Designing a minibinder against a Caudoviricetes ParB/Sulfiredoxin domain-containing protein

A phenylalanine on one of the target's helices sits in the middle of this site, with leucines on one side and a glycine-containing loop on the other. The target is a ParB/Sulfiredoxin domain-containing protein from unclassified Caudoviricetes, possibly just one domain of it. The structures and binding changes described here are all predictions, not measurements.

Target sequence: MLDPLTIDPKELGFSWVDETGKYRCWMTERMNRYAERYLKPIVIEVDHDYAKHIFRACGIEQHRLLRITPQVIAQRPVLYVELGDGSHKLVDGNHRYLKASLLGWKDVPAYLFKKKLADDFELDIPPHMNEKCKQHIPSFSGIR

Starting binder, 77 residues: MSLDDLSPEELKEVVIAQISVDKEILALQRAALGLGGSLEEVEDRGEIFREEAREDWESLSPEDRDLVVEIVKHFLQ

Predicted structure:
């Protein structure tokens, strides 16, 4: 796991409060660089209920969503992480995934980070910092 | 009530509210990672996010406004 104190504040990551209330963060810029060199893309299903969840729970920039082309979706795999319970999480490419759903695609390309590999890109957040981070990050529940 | 039942003016306000919430979520994520601002600063910016969201809406072409409305309806219904 990565030491949060060694991370450049300008480096891009993905943050999520999981179902157990744990604050989690992956350094997705590093993951993309690694995957481009060392991983082969797979395909993952485009599920409309999951797309609705992303739209409601994540900050979605409408201008980015408008600009995304089918070519970008096909050429830039999303980042897909295996969690400790065997479930998966999309940690990069939310806009590409949503655009694919809008276009009626059944699948998108993805880089799969199995748990051991994904842990090399996750921040090691101390337990006392987890509660502080959780208290300051709003729930990503849906928009009314 | 279905979003299909709303007037164009009501749909505009729904879209602006969605953009405002998106801006707040993104700002909170950046602050939590140390990428910009503090969580306290973001909490104080609620009205600014709404104003920025309205400016974003006004910057869209009529065609793009129609697309954004359809996107919001697609995912929120």
């Amino acid at each position: 796991m990565l030491d949060p104190l060694t991370i450049d504040p300008k480096e891009l990551g993905f943050s999520w409060v999981d179902e157990t209330g744990k604050y989690r963060c992956w350094m997705t810029e590093r993951m993309n660089r690694y995957a481009e060199r060392y991983l082969k893309p797979i395909v993952i299903e485009v599920d409309h209920d999951y797309a609705k969840h992303i739209f409601r729970a994540c900050g979605i920039e409408q201008h980015r969503l408008l600009r995304i082309t089918p070519q970008v979706i096909a050429q830039r795999p999303v980042l897909y992480v295996e969690l400790g319970d065997g479930s998966h999480k999309l940690v990069d490419g939310n806009h590409r995934y949503l655009k694919a759903s809008l276009l009626g695609w059944k699948d998108v390309p993805a880089y799969l980070f199995k748990k051991k590999l994904a842990d090399d890109f996750e921040l090691d957040i101390p337990p006392h910092m987890n509660e502080k981070c959780k208290q300051h990050i709003p729930s990503f529940s849906g928009i009314r | 009530m279905s979003l299909d039942d709303l007037s164009p003016e009501e749909l505009k306000e729904v879209v602006i509210a969605q953009i405002s919430v998106d801006k707040e979520i993104l700002a909170l994520q950046r602050a939590a990672l140390g990428l910009g601002g503090s969580l306290e600063e973001v909490e104080d910016r609620g009205e600014i996010f709404r104003e920025e969201a309205r400016e974003d809406w006004e910057s869209l072409s009529p065609e793009d406004r129609d697309l954004v409305v359809e996107i919001v309806k697609h995912f929120l219904q």

The binder's helix 3 lies against that phenylalanine, F55, and the target's L65, L66, L98 and L102. Helix 1 follows the target loop from C58 to E61, and helix 2 reaches target H136. All substitutions are in the binder. Each mutant is made from and compared with the working design, the best so far.

In Q29A/L60E/L76W, the residues replaced are Q29, against target F140, L60, against target H63, and L76, which touches target F55 and R56. The calculation strongly disfavors this mutant, and no reliable bound arrangement emerges. Lost contacts or the bulk of tryptophan could be responsible, but the substitutions cannot be separated.

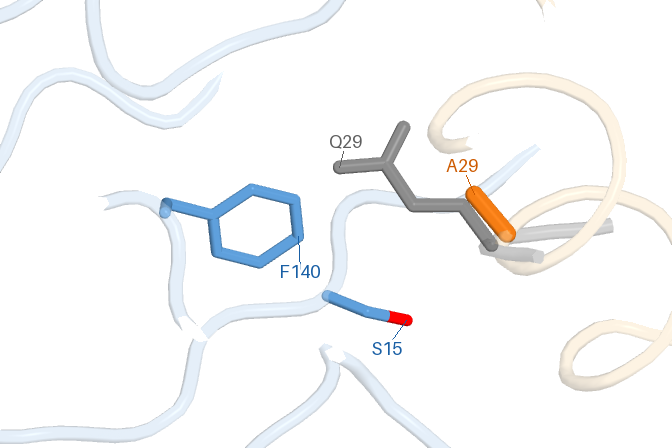
Q29A overlaid on the earlier pose near target S15 and F140, with the old side chain gray, the new one orange and target residues blue. Dashes in these pictures mark polar contacts in a single prediction; the text follows the consensus of the predictions, so the two can differ.

L33R replaces a helix 1 leucine that only grazes target G13, S15, Y23 and C25. It is favored by the calculation and becomes the working design. The arginine hydrogen-bonds to the backbone of target E11 and rests against M27. Its length and polar tip probably reach a backbone partner that leucine cannot use.

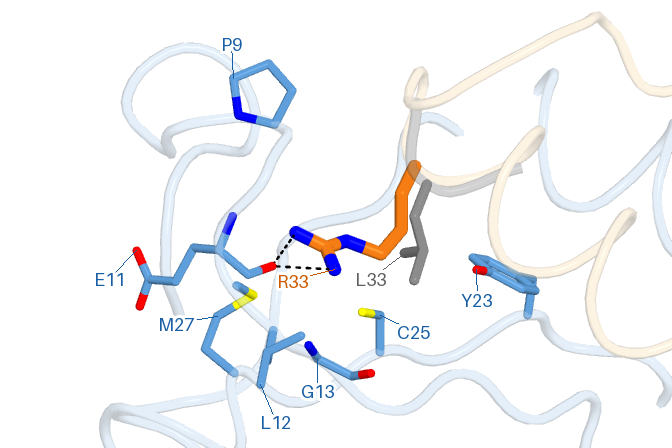
L33R with target E11, Y23, C25 and M27.

Q29F/A32G/L39I alters Q29, now just brushing target S15, A32, against target Y23, and L39, against target K132 and H136. The mutant is heavily disfavored, with no dependable pose. Glycine may loosen helix 1 while giving up a contact, though either partner substitution could also be at fault.

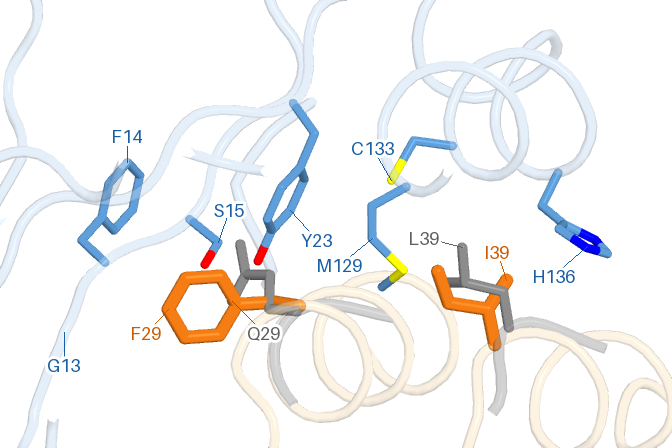
Q29F and L39I overlaid on the earlier pose near target S15, Y23, C133 and H136.

V21I/H74L changes V21, which has no consistent target contact, and H74, which lies against target H48 and L102. The calculation disfavors the pair by a wide margin and cannot place the binder with confidence. Position 74 may need a polar group, but H74L is not tested alone.

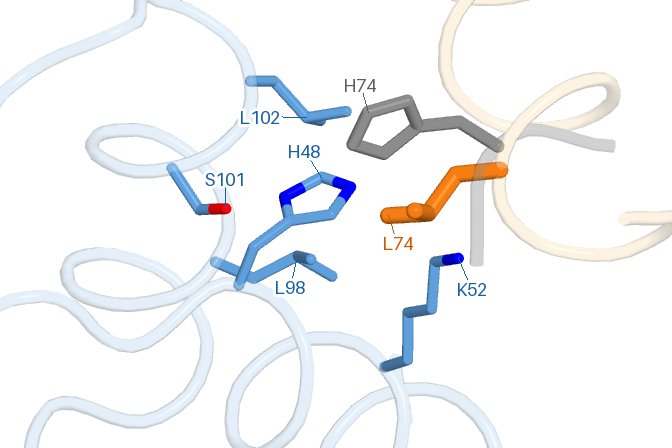
H74L with target H48, S101 and L102.

Q18W/R33Q replaces Q18, against target F55, and R33, which reaches the target's E11 backbone and M27. This too is strongly disfavored, leaving no trustworthy complex. Tryptophan may crowd the space beside F55, or glutamine may fall short of E11.

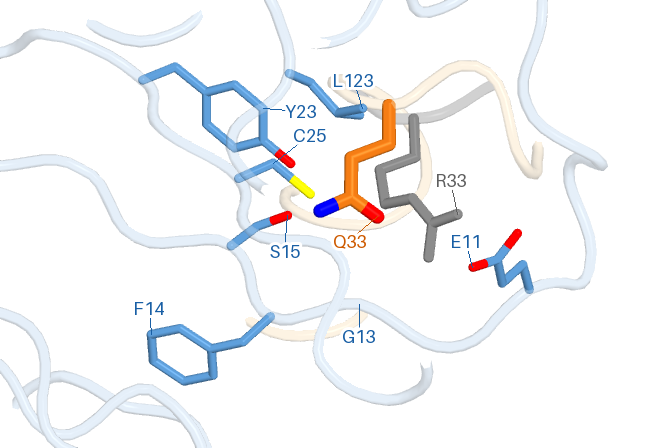
R33Q overlaid on the earlier pose near target E11, Y23 and C25.

D22S/Q29F/E40T involves D22, which lies on target G59 and I60 and hydrogen-bonds to the I60 backbone, Q29, lightly touching target S15, and E40, against target H136. Predicted binding is strongly disfavored, and the pose is uncertain. Serine may lose the hold on the loop, although Q29F, now in a second such mutant, is also suspect.

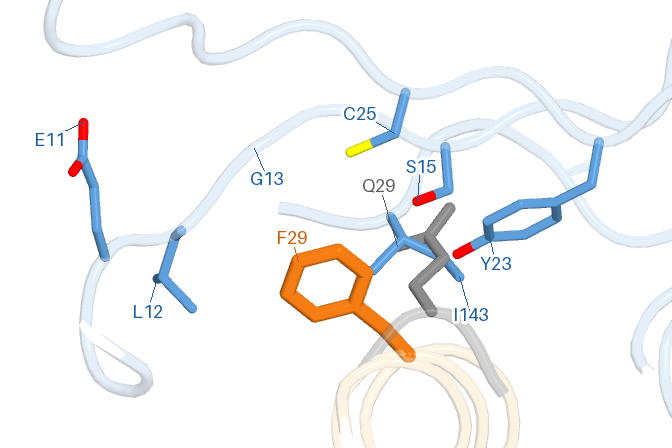
Q29F with target G13, S15, Y23 and C25.

V68Q acts alone on a helix 3 valine that sits against target Q62 and L66. The calculation sharply disfavors it and finds no convincing placement. A compact nonpolar side chain presumably suits the target leucine better than a longer, polar one.

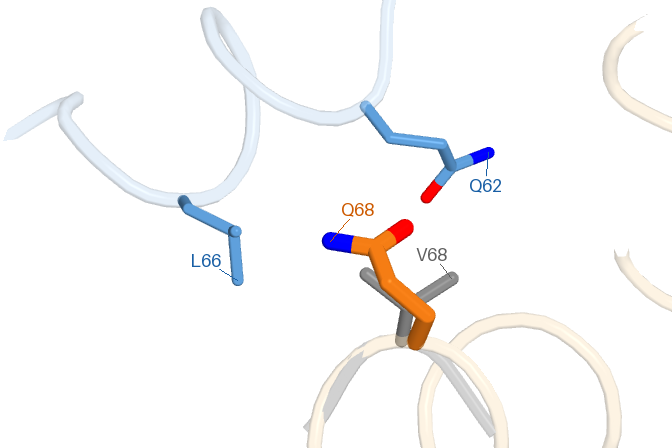
V68Q overlaid on the earlier pose beside target Q62 and L66.

L26V/F75L shrinks L26, which touches target G59 and E61, and F75, which nests among target A51, K52, F55, L98, S101 and L102. The result is heavily disfavored, again without a reliable pose. Leucine may underfill that largely nonpolar pocket, though L26V could contribute.

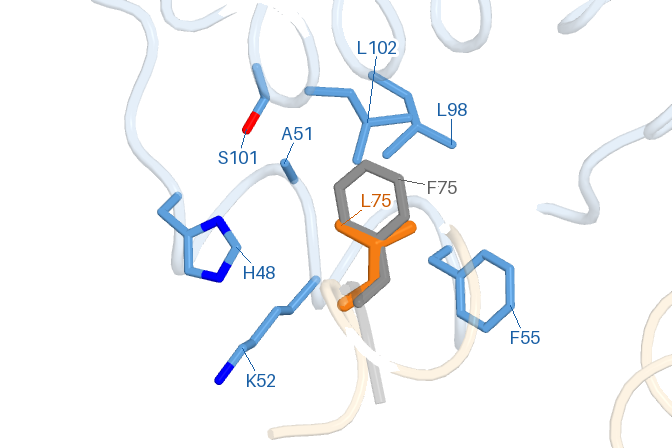
F75L among target A51, F55, L98 and L102.

L39F/V72N replaces L39, against target K132 and H136, and V72, in faint contact with target F55. The calculation favors the pair, and both are carried forward. F39 adds contact with target C133, while N72 lies against F55 and hydrogen-bonds to target Q62. Elsewhere, binder Q18 gains a hydrogen bond to the F55 backbone, H74 gains one to target S101, and I25 meets target A57, while V68 leaves Q62. The broader ring and the new amide may both help.

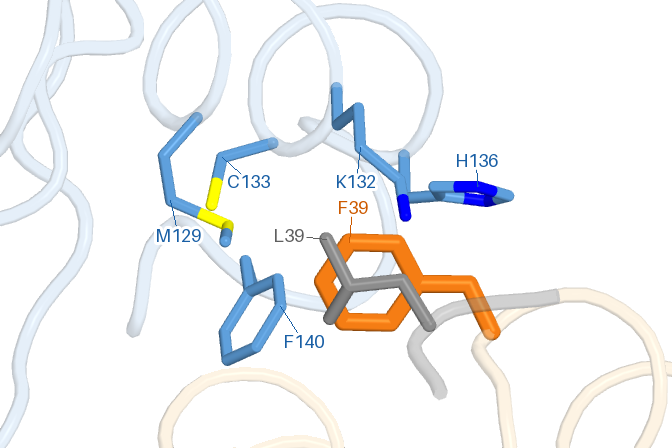
L39F with target K132, C133 and H136.

L26R replaces a leucine now resting only on target G59. The calculation is essentially indifferent, so the working design stands. Arginine hydrogen-bonds to the backbone of target G59 and I60 and touches E61. These added contacts bring no clear benefit, perhaps because exposed polar groups are already well served by water.

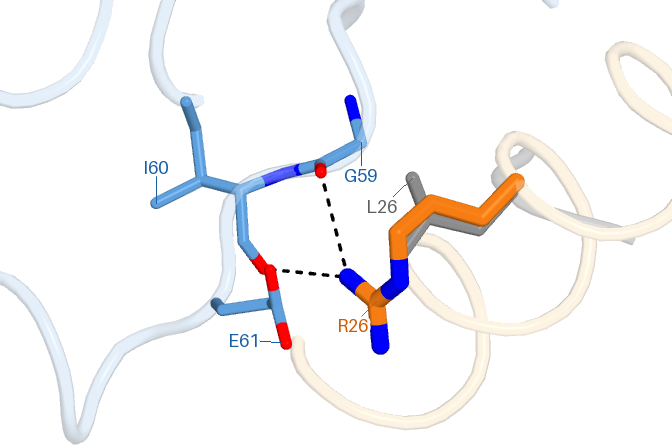
L26R with target G59, I60 and E61.

F75Y adds a hydroxyl to the ring held between target A51, F55, L98 and L102. It is disfavored by the calculation. Tyrosine stays in the pocket and hydrogen-bonds to target S101 and the L98 backbone, but binder H74 loses its own bond to S101. The new bonds may not repay that loss and the cost of burying a hydroxyl.

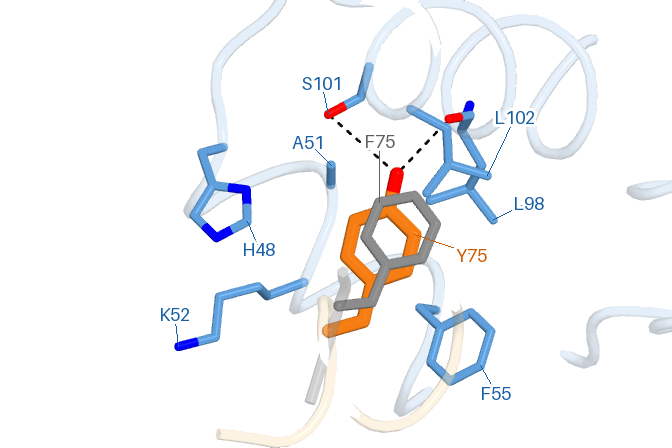
F75Y among target F55, L98, S101 and L102.

R33Y/F75M changes R33, at the target's E11 backbone and C25, along with the same pocket phenylalanine. The calculation disfavors this combination. Y33 hydrogen-bonds to the backbone of target G13 and F14 instead of E11. M75 no longer reaches target L98 or S101, and binder H74 loses S101 and L102. Poorer pocket filling would fit the other results at position 75, but R33Y may share the blame.

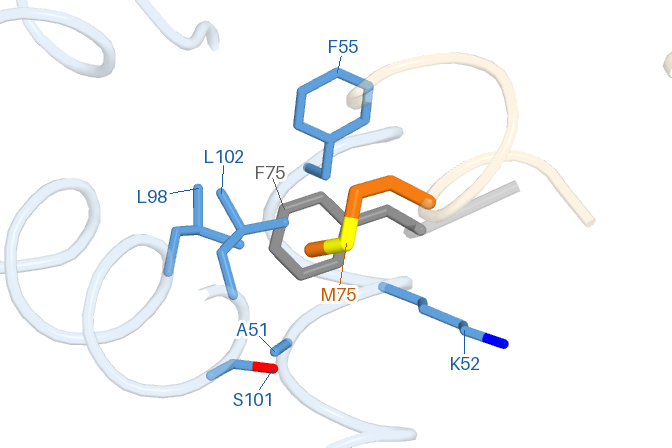
F75M with target A51, F55, L98 and L102.

L28M/L76N/Q77R replaces L28, now without a consistent contact, L76, against target F55 and R56, and Q77, whose backbone hydrogen-bonds to target K52. The mutant is neither favored nor disfavored and is not kept. M28 reaches target F140, N76 loses the leucine's contacts, R77 retains the backbone bond, and binder F75 leaves K52. Either the binder's tail is tolerant or gains and losses cancel.

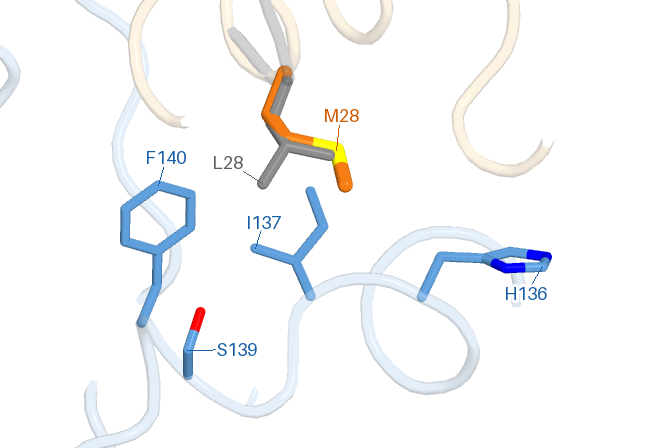
L28M with target H136, I137 and F140.

V21R/G46A/H74K alters V21, which grazes target R56, G46, which has no regular target partner, and H74, which touches target H48 and L102 and hydrogen-bonds to S101. Predicted binding hardly moves, and the working design stays. R21 remains peripheral and A46 makes no lasting contact. K74 keeps H48 and L102, trading the S101 bond for one from its backbone to H48. Histidine thus appears replaceable by another side chain with a polar end.

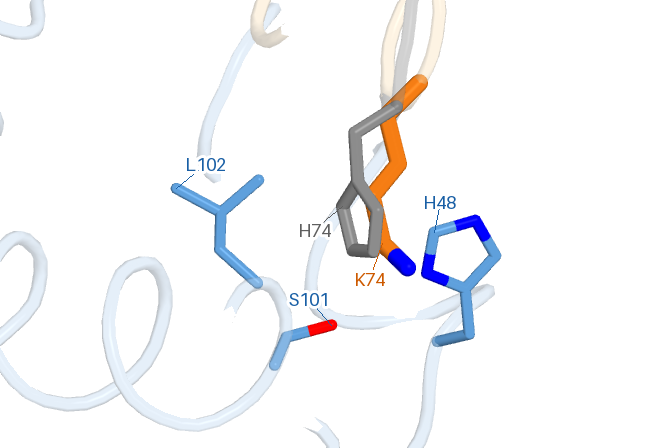
H74K with target H48, S101 and L102.

E43H removes a helix 2 glutamate that hydrogen-bonds to target H136. The calculation shows no real preference, and the substitution is dropped. Histidine makes no sustained contact, suggesting that the original bond contributes little.

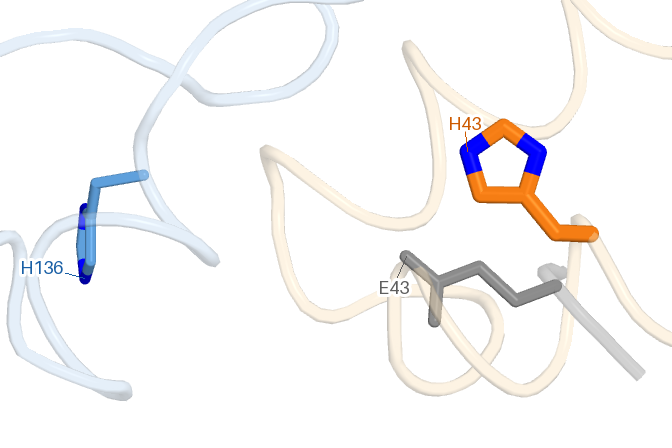
E43H beside target H136.

L26R/L28F/Q29K changes L26, on target G59, L28, without a regular partner, and Q29, which skims target S15 and C58. This mutant is favored by the calculation and becomes the working design. R26 hydrogen-bonds to the G59 backbone and touches target E61, F28 lies against target H136 and I137, and K29 hydrogen-bonds to the backbone of both S15 and C58. Binder Q18 also gains a bond to the target's R56 backbone. Since L26R alone is neutral, the gain probably needs F28, K29 or both.

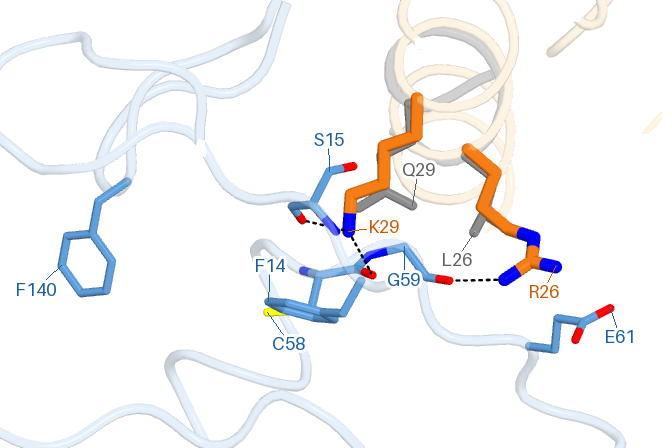
Q29K and L26R with target S15, C58, G59 and E61.

L35I/F39K/N72D replaces L35, against target P9 and K10, F39, against target K132, C133 and H136, and N72, which touches target F55 and hydrogen-bonds to Q62. The calculation disfavors it. I35 and K39 lose steady contact, and D72 keeps F55 but not the Q62 bond. The binder's Q18, F28 and K29 also lose target R56, I137 and S15, respectively. Lysine may sit poorly near target K132, but the losses are too widespread to assign to one substitution.

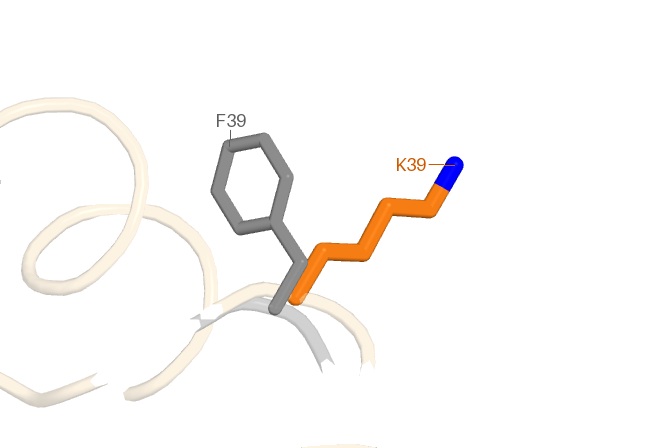
F39K, with the earlier binder overlaid on the new pose and no target residue near enough to draw.

The best design overall carries L26R/L28F/Q29K/L33R/L39F/V72N. The calculation strongly favors it over the start and models its interface with confidence.

Final binder: MSLDDLSPEELKEVVIAQISVDKEIRAFKRAARGLGGSFEEVEDRGEIFREEAREDWESLSPEDRDLVVEINKHFLQ

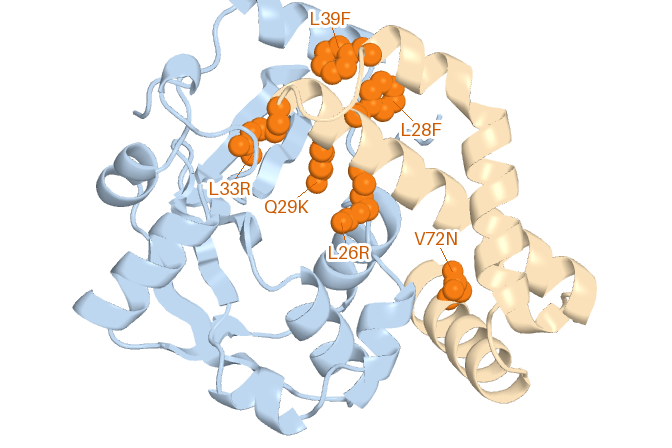
The final complex, with the target pale blue, the binder pale orange and side chains that differ from the start as orange spheres.

The predictions favor a nonpolar core on binder helix 3: phenylalanine at 75 in the pocket by target F55, L98 and L102, and compact valine at 68 against target L66, with I71 retained between them. Along helix 1 they favor long, basic side chains that reach the target's backbone, most clearly R33 near E11 and, as part of a group, K29 between S15 and C58. The favored design keeps binder Q18 and D22 as further backbone partners. It also puts aromatic rings at binder 28 and 39 by target H136, and an amide at binder 72 by target Q62, though none of these is tested alone.

The clearest things to avoid in the binder are glutamine at 68 and tyrosine at 75. Smaller side chains at 75, and alanine or phenylalanine at 29, occur only in disfavored combinations. Binder positions 43 and 77 look more forgiving, and an extra hydrogen bond does not by itself ensure better predicted binding.